# Side-chain swaps in a nanobody against ribosomal protein uS17

The target was small ribosomal subunit protein uS17 from a Chloroflexota bacterium.

Target sequence: MGNQKIRIGEVVSNKMDQTAIVSVTRKYKHKLYGKYIKRSKKYIAHDPENKTKIGSLVTITEIRPLSKTKRWLITNINE

Starting nanobody, numbered sequentially along the chain: QVQLQESGGGLVQPGGSLRLSCAASGSISSFLSMGWYRQDPGKGRELVALIIRRGSTSYAGSVKGRFTISRDNAKNTVYLEMSSLKPEDTAVYYCNAILPISGERANEFWGQGTQVTVSS

All structures and effects described here were predicted, and none rests on a binding measurement.

## 1. E108G

The first mutant, E108G in the nanobody's CDR3, was expected to reduce affinity. Neither it nor the starting design settled into a reliable binding pose, so no contact could explain the cost of removing the acidic side chain. The starting design remained the current lead.

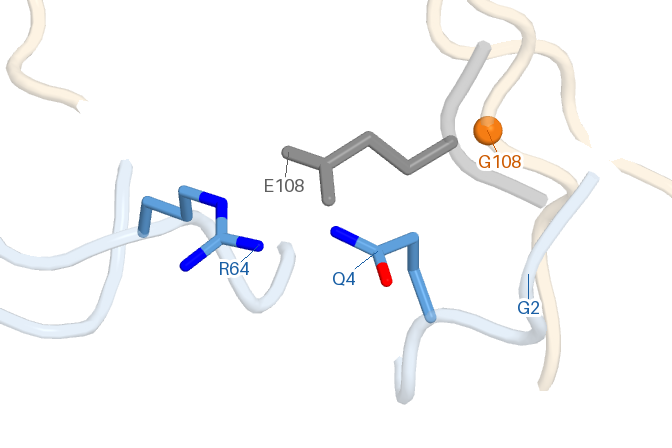
E108G near target G2, Q4 and R64, with the old side chain in gray, the new one in orange and target residues in blue. Only one of the repeated predictions is pictured each time, with dashes for its possible hydrogen bonds; some don't hold up in repeat predictions, and the text doesn't count them.

## 2. S33R

Swapping S33R in CDR1 gave a predicted loss and was not kept. A small polar side chain became long and positively charged, but with both poses uncertain, the result could not be traced to size or charge.

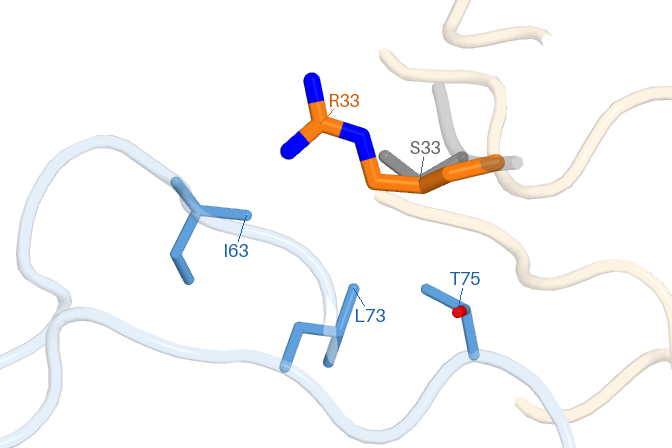
S33R with target I63, L73 and T75.

## 3. P100L

P100L in CDR3 was expected to reduce affinity and was dropped. Proline restricts a loop's backbone in a way leucine does not, which may have mattered, although there was no dependable pose in which to check.

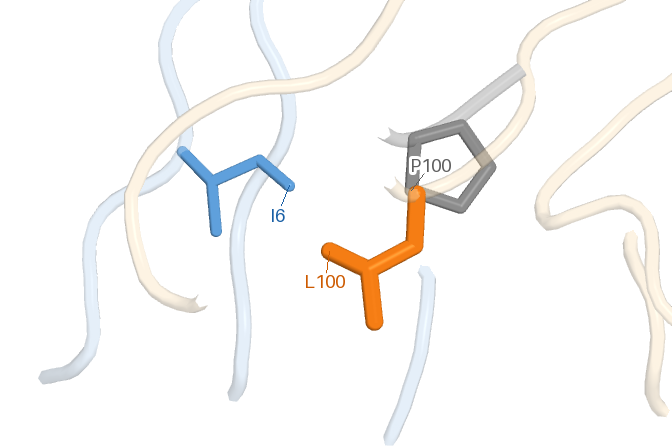
P100L beside target I6.

## 4. S33V

The CDR1 swap S33V brought a predicted gain and became the current lead. The complex now had a credible pose, with V33 resting against target L73. Together with the arginine result, this suggested that the site preferred a compact hydrophobic side chain to a polar or charged one.

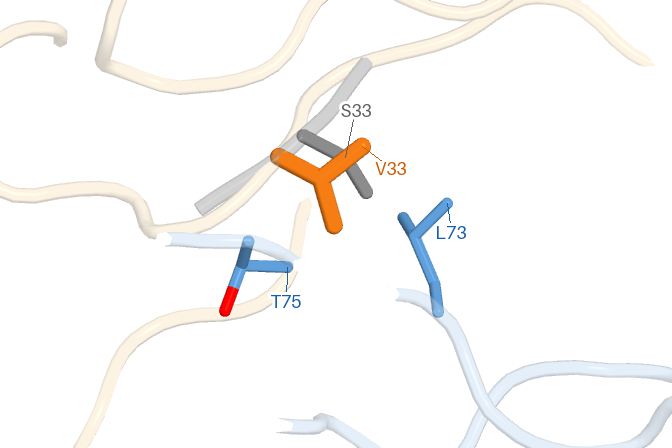
S33V with target L73 and T75.

## 5. I52E, S58Q and E104L

Combining I52E and S58Q in CDR2 with E104L in CDR3 produced a large predicted loss. In the current lead, I52 lay against target P48, L73 and T75, and S58 hydrogen-bonded to target H46. Nanobody E104 paired its backbone with target I6 and formed a salt bridge with target R26. The mutant had no reliable pose and was discarded. Placing a charge on a largely hydrophobic patch was a plausible cause, but no swap was tested alone.

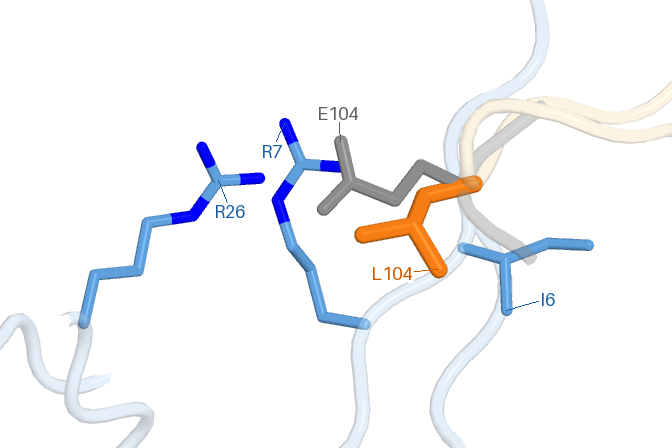
E104L, laid onto the earlier design's pose, with target I6, R7 and R26.

## 6. R54Q, S58Y and A106G

R54Q and S58Y in CDR2, with A106G in CDR3, were expected to reduce affinity sharply. Beforehand, R54 formed a salt bridge with target E49 and touched N76, S58 bonded to target H46, and A106 paired its backbone with target Q4 while contacting I6. The pose became uncertain, and this mutant could not show which swap was responsible. None was retained.

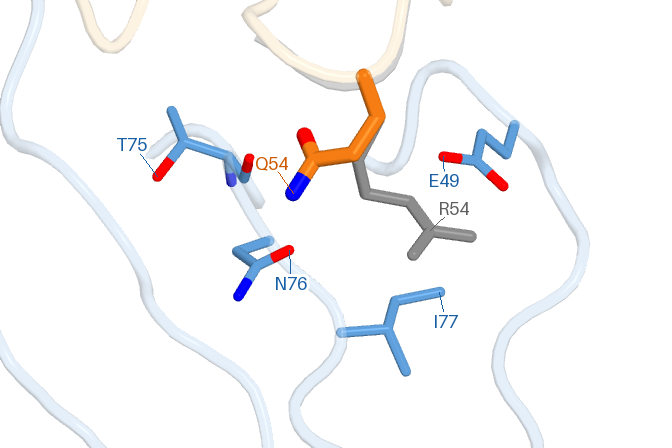
R54Q, laid onto the earlier design's pose, with target E49, T75, N76 and I77.

## 7. S56T

S56T in CDR2 left predicted affinity essentially unchanged. Threonine kept serine's packing against target P48 and E49 but lost the hydrogen bond to E49, which therefore seemed dispensable. Elsewhere, nanobody I98 gained contact with target Q4, and nanobody R105 lost contact with target K5. The current lead stood.

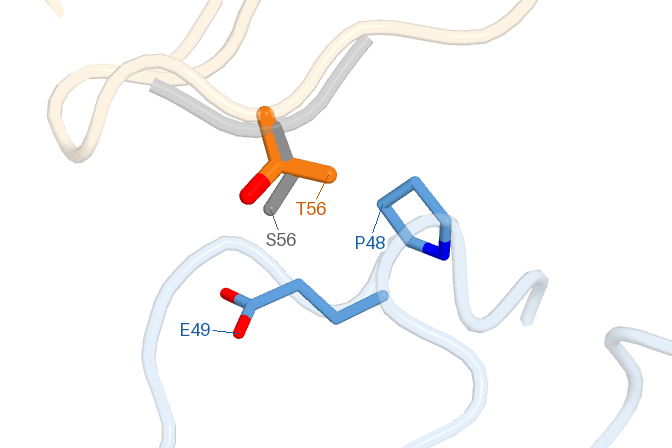
S56T with target P48 and E49.

## 8. I98L, G103I and N107K

Three CDR3 swaps, I98L, G103I and N107K, were together expected to enhance affinity, and all entered the current lead. Position 98 moved its contact from target T61 to Q4. I103, like the glycine before it, only grazed target I6. N107 had hydrogen-bonded to the backbone of target G2, whereas K107 merely brushed N3. These contacts did not explain the gain, and no single swap could be credited.

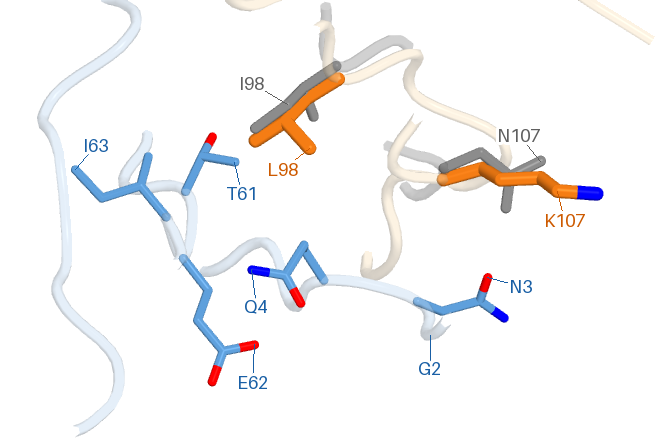
I98L and N107K with target G2, N3, Q4, T61, E62 and I63.

## 9. S30R

No appreciable change was predicted for S30R in CDR1, and it was not adopted. Neither residue made lasting contact with the target, which probably explained why a much larger, charged side chain was tolerated.

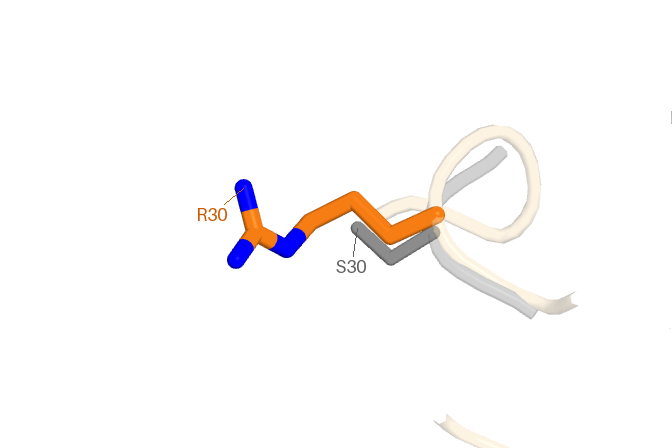
S30R, with no target residue close enough to be drawn.

## 10. A106V

A predicted loss followed A106V in CDR3, so alanine stayed. Valine preserved the backbone hydrogen bond with target Q4 and the contact with I6, and added packing against Q4 and T61. However, nanobody L98 lost its own contact with Q4. The branched side chain may have crowded a space that alanine already filled adequately.

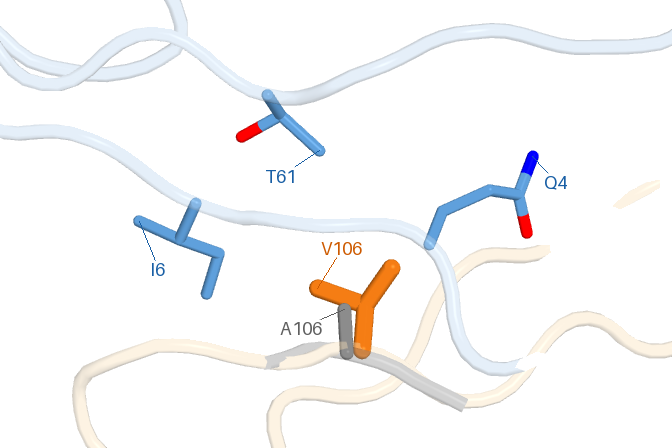
A106V with target Q4, I6 and T61.

## 11. L98A, I101N and R105G

The CDR3 mutant carrying L98A, I101N and R105G was expected to reduce affinity greatly and was set aside. L98 had rested on target Q4, while I101 lightly touched target N3 and R105 skimmed target N3 through I6. No trustworthy pose remained. Losing hydrophobic bulk and adding a flexible glycine might have disordered the loop, but the effects could not be separated.

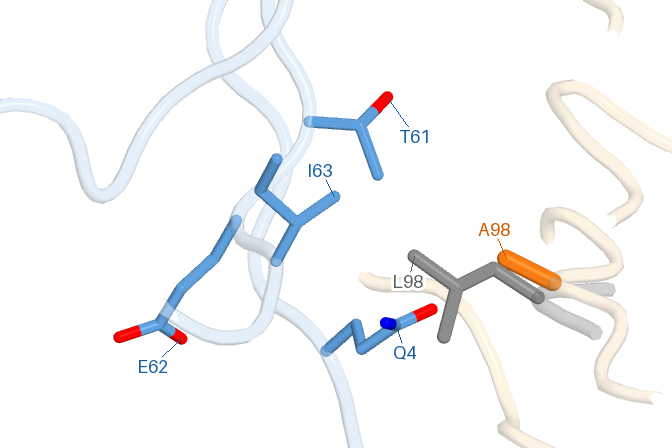
L98A with target Q4, T61, E62 and I63.

## 12. L50Y

L50Y in CDR2 was expected to reduce affinity and was not carried forward. Leucine had contacted only target L73; tyrosine also reached H46 and P48 and hydrogen-bonded to H46. Nanobody E46 and E108 gained contacts with target L66 and R64, respectively. The richer contacts left the loss unexplained, although the ring may have been too bulky for a comfortable fit.

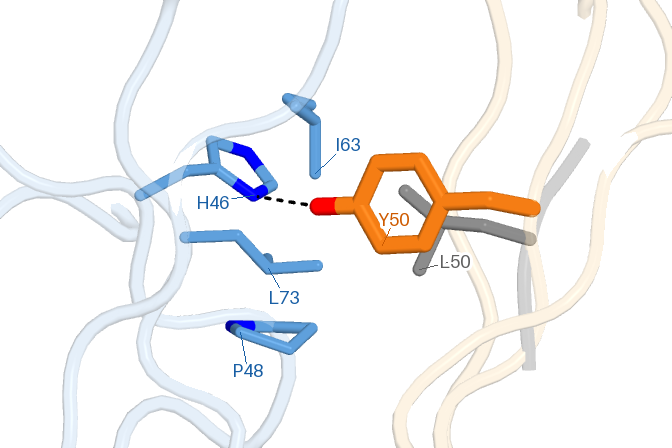
L50Y with target H46, P48, I63 and L73.

## 13. R105S

With R105S in CDR3, predicted affinity held level, and the current lead was unchanged. Arginine had made only glancing contact with target N3 through I6, and serine did much the same with Q4 through I6. Neither length nor positive charge appeared necessary here.

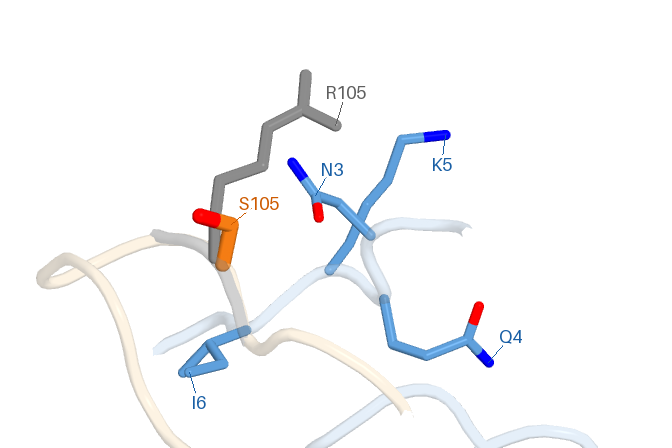
R105S with target N3, Q4, K5 and I6.

## 14. R54S

The CDR2 swap R54S was expected to enhance affinity and joined the current lead. Arginine had packed against target E49 and N76 and formed a salt bridge with E49, whereas serine made no persistent contact. Nanobody T57 now formed two hydrogen bonds to E49, one involving backbone. Nanobody V33 gained contact with target T75, and nanobody I52 lost contact with E49. Removing the long side chain may have let the loop engage E49 more favorably than the salt bridge had allowed.

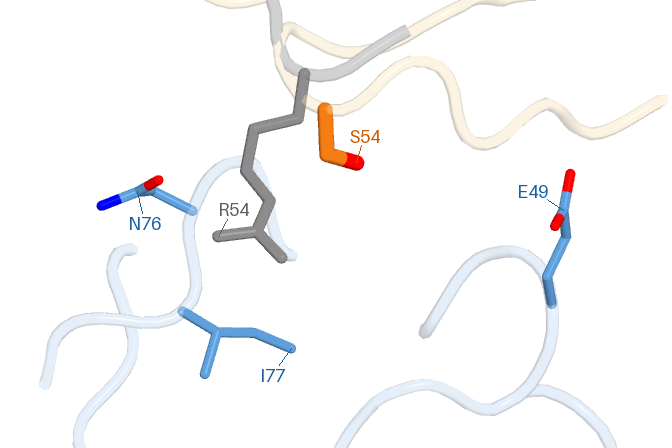
R54S with target E49, N76 and I77.

## 15. A106G

On its own, A106G in CDR3 gave a large predicted loss and was rejected. The backbone bond with target Q4 survived, but packing against I6 vanished. Nanobody L32 and L50 lost contact with target T61 and L73, respectively, while nanobody L98 picked up T61. Given the valine result, alanine seemed the best fit, supplying a methyl group for I6 without excess bulk or glycine's flexibility.

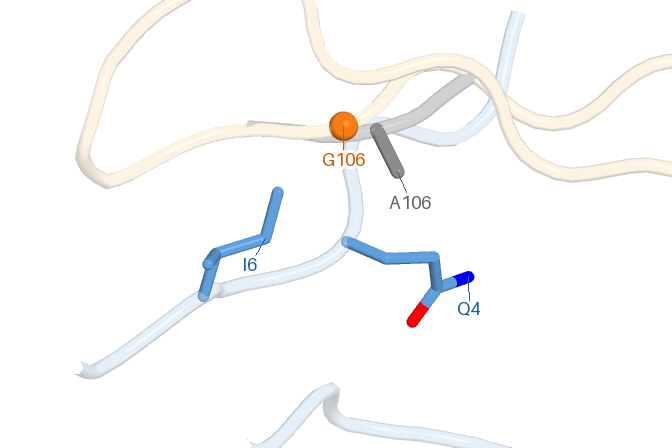
A106G with target Q4 and I6.

## 16. P100I, R105Q and K107Y

Together, P100I, R105Q and K107Y in CDR3 were expected to reduce affinity substantially, and none was kept. I100 and Y107 packed against target I6 and N3, where their predecessors had hardly touched the target. Q105 gave up arginine's packing against K5, which had formed in the current lead.

On the nanobody, S56, I103 and E108 gained contacts with target E49, I8 and Q4, respectively. However, V33 lost target T75 and T57 lost its bonds to E49, both features that had arrived with R54S. A shifted fit may have outweighed the additions, though no individual swap could be blamed.

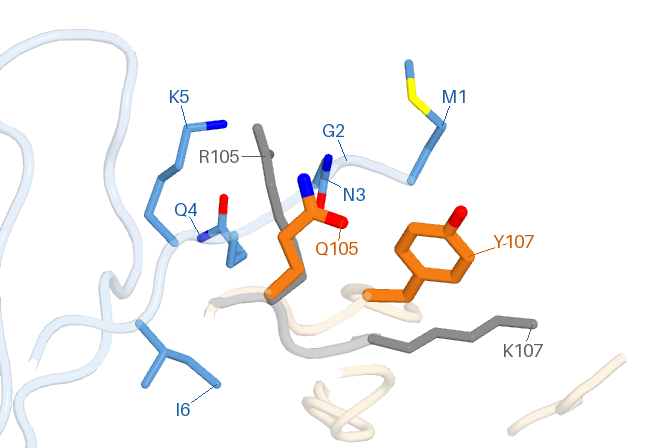
R105Q and K107Y with target M1 through I6.

## 17. E104Q

E104Q in CDR3 was predicted to be neutral and was not adopted. Both residues made the same backbone hydrogen bond with target I6, and the earlier salt bridge to target R26 was already absent from the current lead. The position appeared to contribute through its main chain rather than its charge.

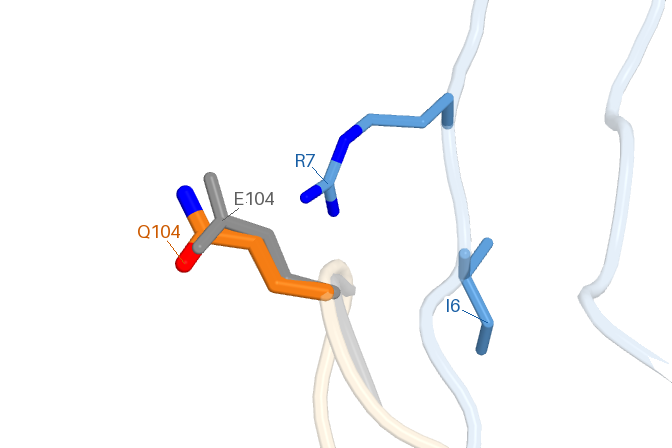
E104Q with target I6 and R7.

## 18. S58T

Predicted affinity barely moved with S58T in CDR2, so serine remained. Threonine preserved both the packing and the hydrogen bond with target H46, consistent with either small hydroxyl side chain serving. Nanobody L50 lost contact with target L73 at no evident net cost.

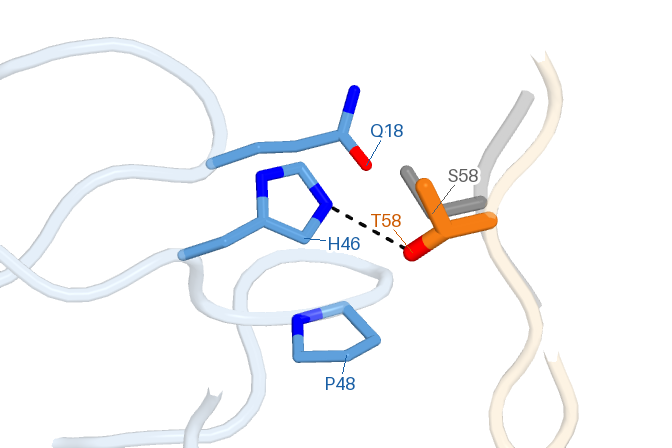
S58T with target Q18, H46 and P48.

## The final design and what the target favors

The best design was mutant 14, carrying S33V, R54S, I98L, G103I and N107K. It showed a large predicted gain over the start, although its interface was modelled with only moderate confidence.

Final sequence: QVQLQESGGGLVQPGGSLRLSCAASGSISSFLVMGWYRQDPGKGRELVALIIRSGSTSYAGSVKGRFTISRDNAKNTVYLEMSSLKPEDTAVYYCNALLPISIERAKEFWGQGTQVTVSS

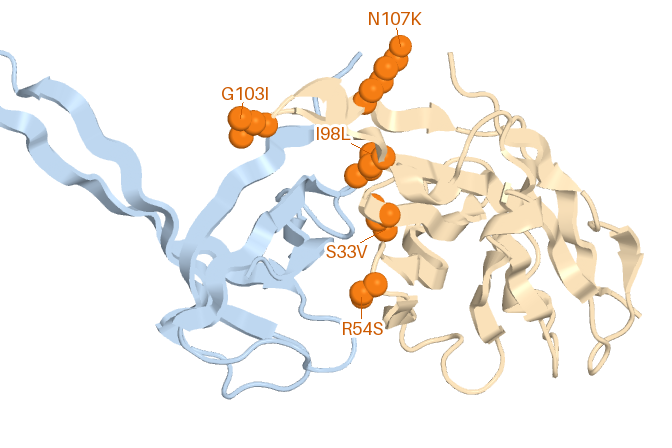
The final complex, with the target in pale blue, the nanobody in pale orange and side chains differing from the start as orange spheres.

The predictions favored moderately sized hydrophobic side chains at nanobody V33, L50 and I52, around target L73, with L32 contacting target I6, T61 and T75. In CDR2, they favored small hydroxyl residues at 56 to 58, facing target H46, P48 and E49, and serine over arginine at 54.

In CDR3, positions 104 and 106 paired their backbones with target I6 and Q4. Alanine was preferred at 106, whereas charge at 104 or 105 appeared optional. Nanobody E108 formed a salt bridge with target R64, while framework Y37 and W110 packed against R64 and framework L47 against target L66, though those framework residues were never varied.

The predictions argued against arginine at 33, tyrosine at 50, and glycine or valine at 106. Earlier losses without a reliable pose also cautioned against leucine at 100 and glycine at 108. Overall, they favored side chains that fitted the available space, and extra contacts alone did not ensure a predicted gain.